Shaping a minibinder against an SsgA family regulator

The target is an SsgA family sporulation and cell division regulator from Streptosporangiaceae, and the sequence used may be just one domain of it. The site is mostly helical, bordered by strand and loop residues, and mixes nonpolar side chains with polar and charged ones.

Target sequence: MSTVSRRIALWSEGEGDHRPLPALISYVSTDPYCLRLAFLGANGRVTVEWEFARELLVFGLITAVGDGDVRIEPALRDEDLDLGVRIALVPDSIDEAFTLWTSSAPLWRFLRDTYALVSLGAESCLLDVDAAINRLLADPGEVGT

The starting binder, a three-helix protein of 70 residues: KKLSEYERLYERAFNQFLEVFGDDSKDEDYDEFEELVREIEENDSAETRKELKELIEKIFRKAIAKWQAQ

The two are predicted to dock like this:
Amino acid sequence: MSTVSRRIALWSEGEGDHRPLPALISYVSTDPYCLRLAFLGANGRVTVEWEFARELLVFGLITAVGDGDVRIEPALRDEDLDLGVRIALVPDSIDEAFTLWTSSAPLWRFLRDTYALVSLGAESCLLDVDAAINRLLADPGEVGT
Amino acid sequence: KKLSEYERLYERAFNQFLEVFGDDSKDEDYDEFEELVREIEENDSAETRKELKELIEKIFRKAIAKWQAQ
Repeated sequence: MSTVSRRIALWSEGEGDHRPLPALISYVSTDPYCLRLAFLGANGRVTVEWEFARELLVFGLITAVGDGDVRIEPALRDEDLDLGVRIALVPDSIDEAFTLWTSSAPLWRFLRDTYALVSLGAESCLLDVDAAINRLLADPGEVGT
Repeated sequence: KKLSEYERLYERAFNQFLEVFGDDSKDEDYDEFEELVREIEENDSAETRKELKELIEKIFRKAIAKWQAQ
């Protein structure tokens, strides 16, 4: 099991307090289709965690995607200063989305690191243990094409 | 006006994607991306969105291959 994690900051839209919300975005090779976004409290412990598809973040960085609990789209923060994404999260108990902005460059670097760990199109191979063992015994195989 | 901002946003997003994964700005894939975005703006269809998704996937595969060759 291997993990890629990155600390990021997000900003709430529509609230007067503009302090960033600290979060940890993570990827674990044993759950290769999904990312975790964990919001951190003052003590550094996870207070709320969201799961969504790795591909949702990839496409959301480029074009508006999502339905239901998580929606992601490209967005500028202020007058073209920073390119980022708007992430809308819909808690189970409310019909209103909690909308946040974060810079896209750290997310791209995080995704690059996750694809170094598990290539695009190779996610299903990690669910087939016999095939993975055979590749290791034969020689480094071709990773995704 | 809102359409123009949309075009600039997607162009910036795609350039940033290429910067991280492709490192070949201004190649054929960039021209194809602009064409597909323009088609979506003029006549948004599921077929055009599918083509954009396939282009993004193609670029990922090229980037992964180049990256592993280093």

Every structure here is computed rather than measured, as is every gain, loss or tie in binding. Each design is made from the best one so far, the parent, and compared with it. At the outset, binder helix 1 runs across the target's P74, L83 and W108, helix 3 lies over F59, Y115 and L120, and helix 2 reaches I62. Replacements always refer to the binder.

Provided K53->I is present, the binder's hold on the target is predicted to tighten greatly. The lysine, in helix 3, lies against the target's F59; isoleucine keeps that contact and reaches V65 too. A branched hydrocarbon probably suits this greasy patch better than a flexible chain ending in a charge. The rest of the helix also engages more, with binder L52, E57 and R61 now meeting target T63, F59 and L120, respectively. This design becomes the parent.

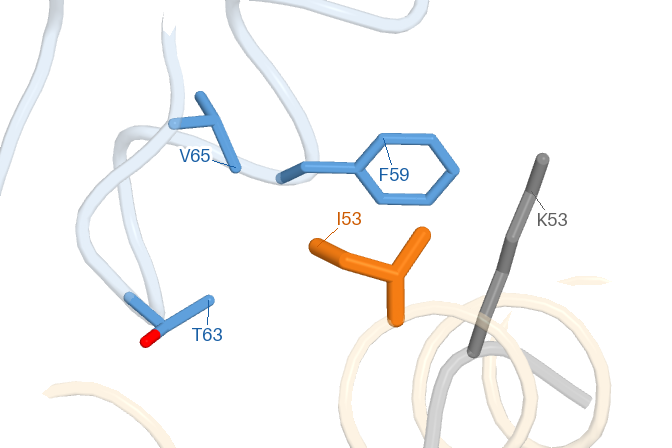
K53->I beside target F59, T63 and V65, with the old side chain in gray, the new one in orange and target residues in blue. Here and below, any dashes link polar atoms that lie close in one sampled model; the text counts only contacts that most of the models share.

For F17->V/W67->V, predicted binding is far lower. In the parent, F17 of helix 1 spans the target's I62 and W108, while W67, near the end of helix 3, covers R112, Y115 and A116. Valine is much smaller than either aromatic, so the likely trouble is lost coverage. The variant cannot be placed reliably on the target, and this design alone cannot divide the blame. The parent stays.

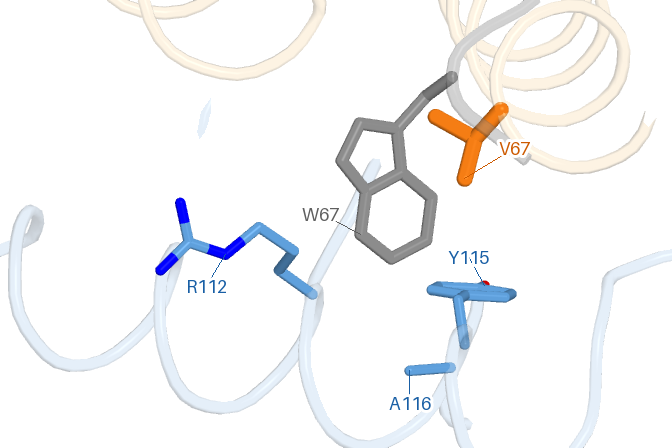
W67->V near target R112, Y115 and A116, with the variant laid onto the parent's pose.

The L9->A/F14->Y/F33->I variant is expected to lose much of the parent's affinity. L9, early in helix 1, normally rests on the target strand at P74, A75 and L76. Binder F14 only grazes target I62, and F33 leans on that same residue from helix 2. Shortening the leucine and reshaping the rings around I62 could each loosen the fit, but no dependable complex emerges to show which matters. None is kept.

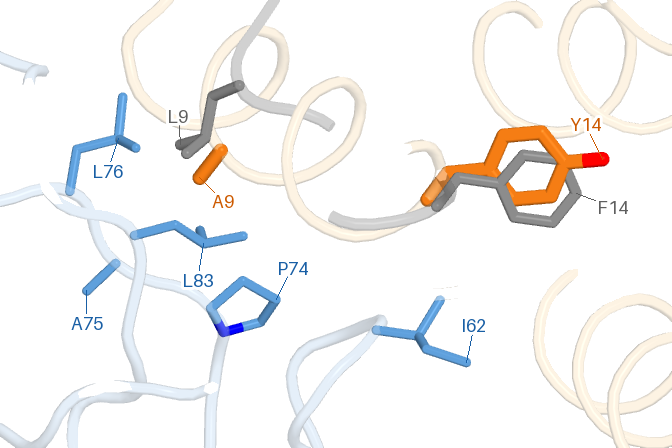
L9->A and F14->Y with target I62, P74, A75, L76 and L83.

With L9->K, modelled binding comes out weaker than for the parent. The lysine still touches the target's P74 and L76 and adds a hydrogen bond to the P74 backbone, but it gives up A75. Binder E57 also moves away from the like charge of target E55. Both the new bond and that separation sound helpful, so I infer that leucine's nonpolar fit is worth more. L9 stays.

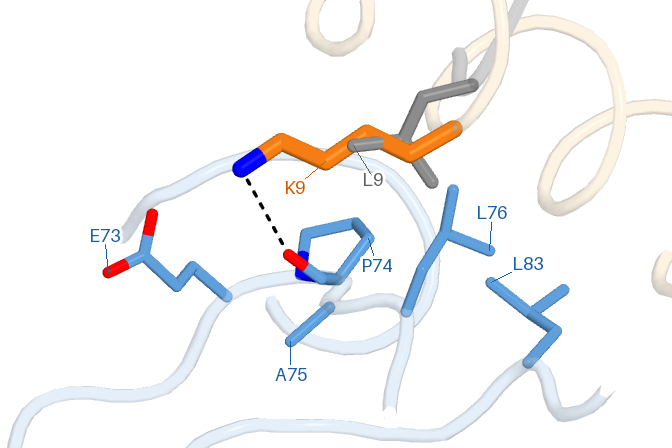
L9->K beside target E73, P74, A75, L76 and L83.

I'd call F17->L/E57->F/Q68->I a heavy loser for predicted binding. In the parent, binder E57 touches target F59 while sitting close to the acidic E55, so phenylalanine looks reasonable there. But the design also removes the F17 ring from target I62 and W108. And Q68, which lies against target S119 and hydrogen bonds to the Y115 backbone, becomes a side chain that cannot make such a bond. Without a trustworthy pose these effects remain entangled, and all three replacements are dropped.

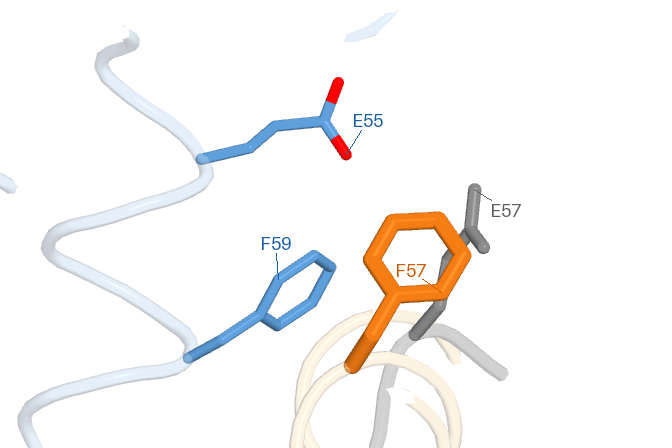
E57->F near target E55 and F59, with the variant laid onto the parent's pose.

In terms of predicted binding, I56->M/R61->V/W67->Y is a long step backward from the parent. All three sit in helix 3, where I56 contacts the target's F59 and I62, R61 contacts L120, and W67 covers R112, Y115 and A116. The design trades a rigid branched side chain for a flexible one, shortens the arginine and brings in a phenolic hydroxyl. Its position on the target is too uncertain to single out a cause, and the parent is retained.

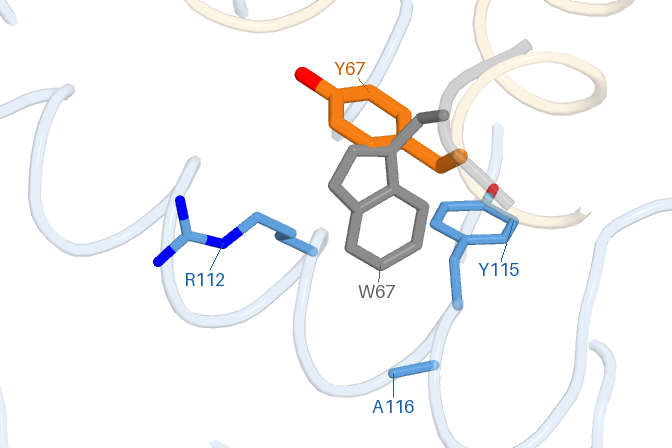
W67->Y near target R112, Y115 and A116, with the variant laid onto the parent's pose.

Provided F60->Y is present, the binder's hold is expected to loosen. This helix 3 ring sits among the target's V58, Y115 and L120. Tyrosine keeps those neighbors and adds a hydrogen bond to Y115. Elsewhere, binder Q16 picks up target A105, but I53 loses V65 and W67 loses R112. My reading is that accommodating a hydroxyl in this largely nonpolar spot costs more than the bond repays. F60 stays.

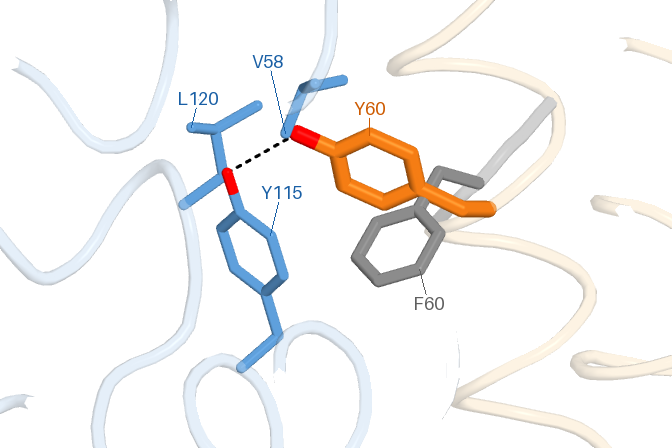
F60->Y among target V58, Y115 and L120, with the parent laid onto the variant's pose.

For L9->Y/A13->Y/W67->R, computed binding is much lower. The parent's small A13, in helix 1, fits against target I62 and P74, one turn from where L9 meets the P74 to L76 stretch. Two tyrosines may overcrowd that area, while arginine at 67 would bring a positive charge near the target's R112. These are only possibilities, since the model finds no convincing placement. Nothing carries forward.

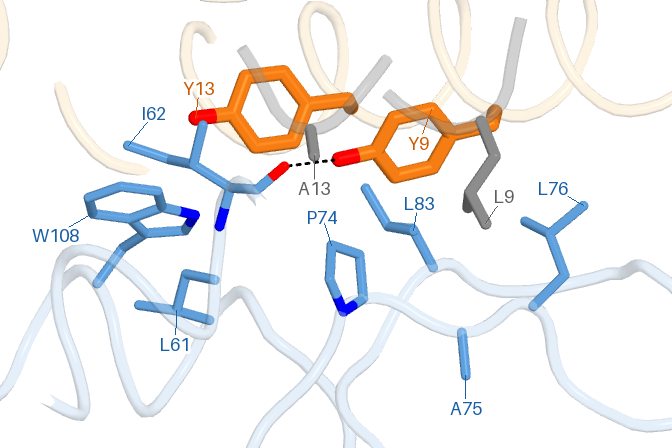
L9->Y and A13->Y with target L61, I62, P74, A75, L76, L83 and W108.

The L9->V/L52->S variant is predicted to lose a great deal of affinity. Valine reaches the target's P74 and L76 but not A75, and serine, in helix 3, no longer holds the leucine's contact with T63. Binder A13 and F17 lose target P74 and I62, respectively, and R49 loses a hydrogen bond to the A64 backbone. New contacts do form, F21 with target Y115, F60 with I62 and an R61 salt bridge with E55, but they apparently cannot make up for the two leucines. The parent stands.

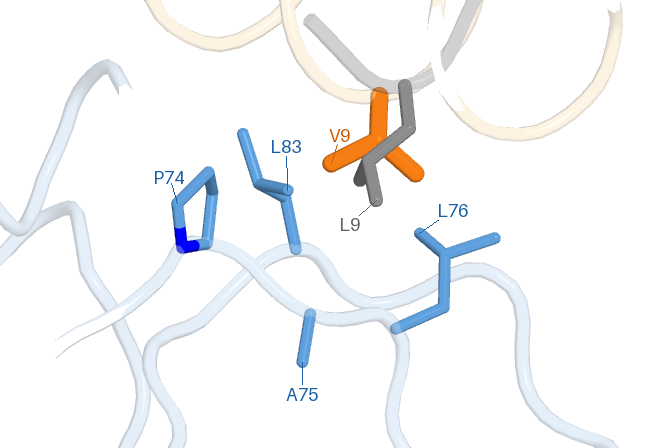
L9->V beside target P74, A75, L76 and L83.

With Y10->F/L52->A, predicted binding comes out weaker than for the parent. Y10, in helix 1, touches the target's T63 and P74, whereas phenylalanine meets I62 instead. Alanine at 52 has no steady partner, and binder A13 slips off target P74. Both replaced residues thus leave T63, which may explain the decline, though neither is tested alone. Both are discarded.

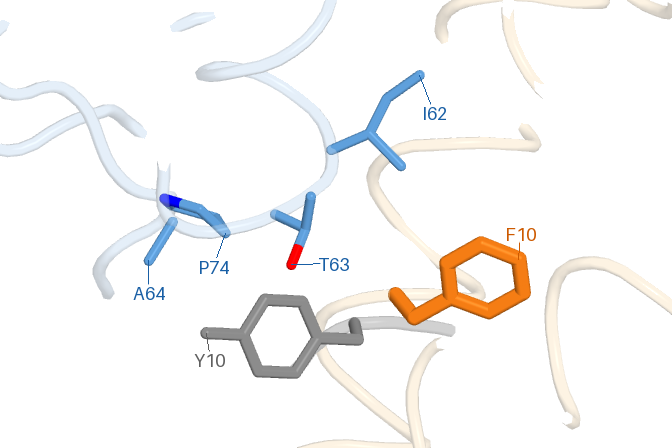
Y10->F beside target I62, T63, A64 and P74.

I'd call Y10->M a winner for predicted binding. Methionine keeps the tyrosine's contact with target T63 but gives up P74, and binder I53 loses target V65. The contacts therefore don't explain the gain. Perhaps a slim, flexible side chain settles against the T63 loop more easily than a ring. This design is the new parent.

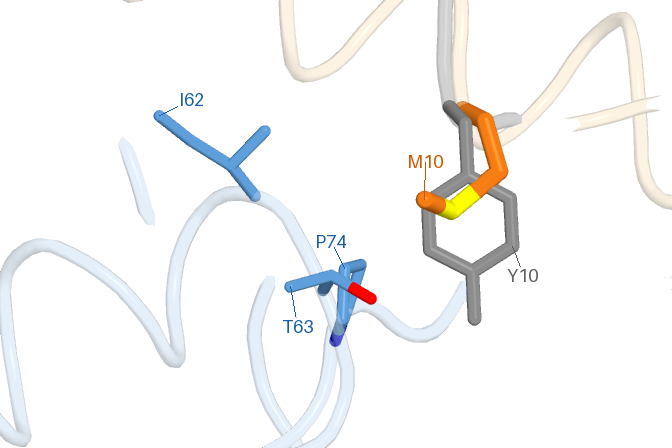
Y10->M beside target I62, T63 and P74, with the parent laid onto the variant's pose.

In terms of predicted binding, Q16->E is neither a gain nor a loss. The glutamine, midway along helix 1, lies against the target's L83, A105 and W108 and hydrogen bonds to S104 and W108. Glutamate keeps the L83 and W108 contacts and the bond to S104, losing the rest. Its similar shape and ability to accept a hydrogen bond seem sufficient. With no advantage to the swap, Q16 stays.

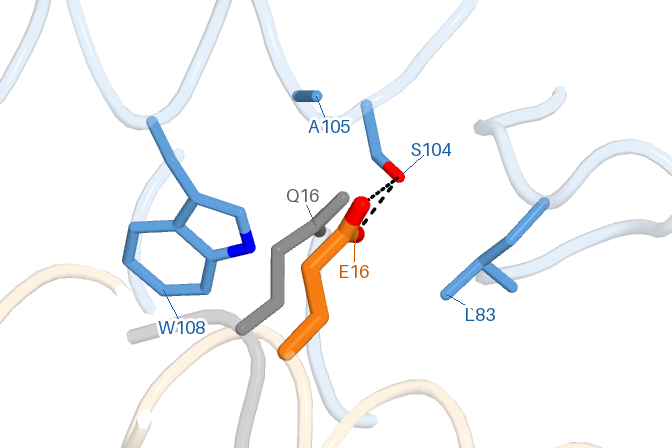
Q16->E among target L83, S104, A105 and W108.

Provided L9->Y/M10->L/R12->I is present, the modelled hold loosens sharply. These helix 1 positions normally meet the target's P74 to L76 stretch, T63 and L83, respectively, and R12 also hydrogen bonds to the L81 backbone. Isoleucine cannot supply that bond, and tyrosine may be too bulky at 9. No credible pose is available to test either idea, and the parent is unchanged.

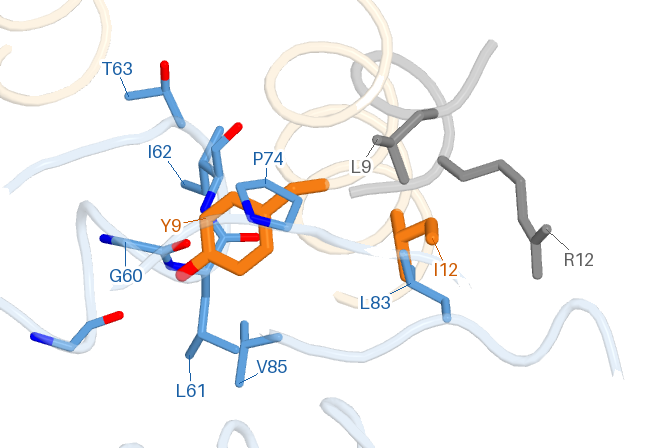
L9->Y and R12->I near target I62, T63, P74 and L83, with the variant laid onto the parent's pose.

For E34->M/Q68->N, predicted binding is higher. Position 34, in helix 2, makes no lasting target contact as either residue. At the end of helix 3, glutamine touches target S119 and bonds to the Y115 backbone, while the shorter asparagine hydrogen bonds to S119 itself. That amide may be better placed, but methionine could also help indirectly, so the credit is unassigned. Both replacements enter the parent.

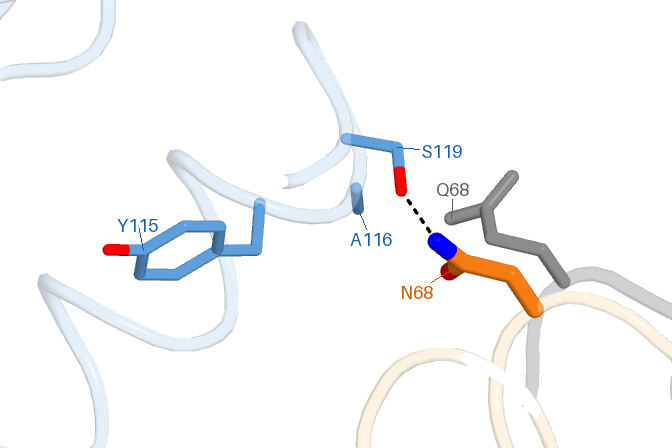
Q68->N beside target Y115, A116 and S119.

The F17->V variant is expected to lose affinity by a wide margin. Valine still touches the target's I62 and W108, yet presumably fills the space between them far less well than a ring. Binder I53 also loses contacts it now has with target V129 and I133, while R49 gains a hydrogen bond to the A64 backbone. This replacement alone is enough for a large predicted loss, so it may well have contributed to the earlier F17->V/W67->V result. F17 stays.

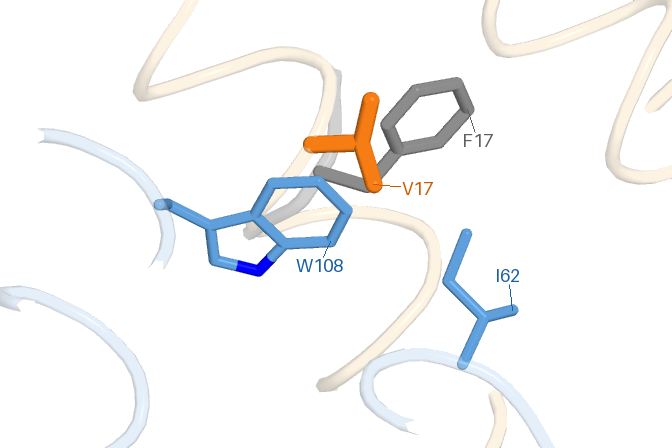
F17->V with target I62 and W108.

With R8->K/R61->V/W67->F, computed binding comes out stronger than for the parent. Neither residue at 8, in helix 1, has a steady target contact, and valine at 61 preserves the contact with target L120. W67 by now touches only the target's R112, whereas phenylalanine reaches A116 as well. Binder V20 gains a backbone hydrogen bond to R112, and I53 loses target I133. The smaller ring may seat better, though no replacement is isolated. R61->V also appeared in I56->M/R61->V/W67->Y, so it is evidently tolerable in the right company. All three are kept.

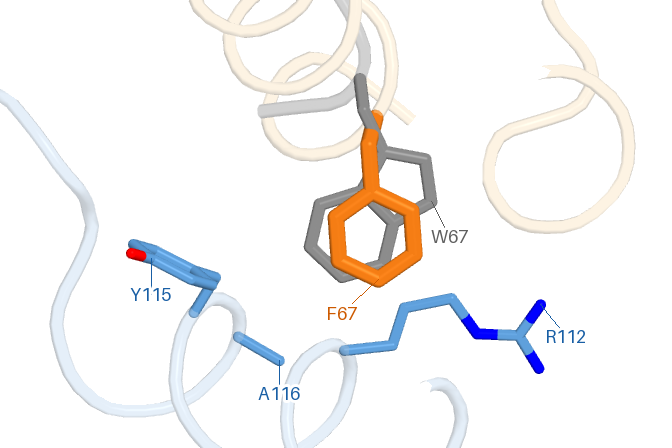
W67->F beside target R112, Y115 and A116.

That design is the best overall. It carries R8->K/Y10->M/E34->M/K53->I/R61->V/W67->F/Q68->N, has a confidently modelled interface, and is predicted to bind far better than the start.

Final sequence: KKLSEYEKLMERAFNQFLEVFGDDSKDEDYDEFMELVREIEENDSAETRKELIELIEKIFVKAIAKFNAQ

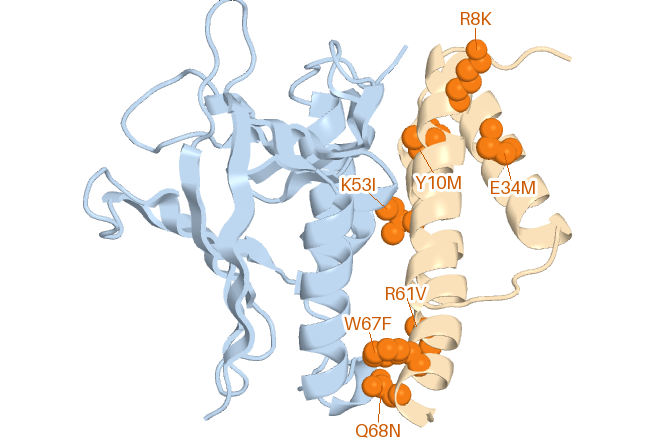
The whole final complex, with the target in pale blue, the binder in pale orange and side chains that differ from the start as orange spheres.

For this target, the predictions favor well-fitted nonpolar side chains along binder helices 1 and 3. The clearest preferences are isoleucine at 53 against target F59, phenylalanine at 17 between I62 and W108, phenylalanine at 60 among V58, Y115 and L120, leucine at 9 on the P74 to L76 strand, and methionine at 10 beside T63. With less direct support, they favor keeping binder A13 small, L52 and I56 aliphatic, and phenylalanine at 67 over target R112 and A116.

Polar binder residues complete the modelled interface: R12 bonds to the target's L81 backbone, glutamine or glutamate at 16 to S104, and N68 to S119 and the Y115 backbone, while K50 forms a salt bridge with D130. The predictions argue against shrinking F17, putting lysine at 9 or 53, or adding a hydroxyl at 60, and both designs that shorten L52 fare worse. An extra hydrogen bond does not appear to compensate for disturbing a good nonpolar fit.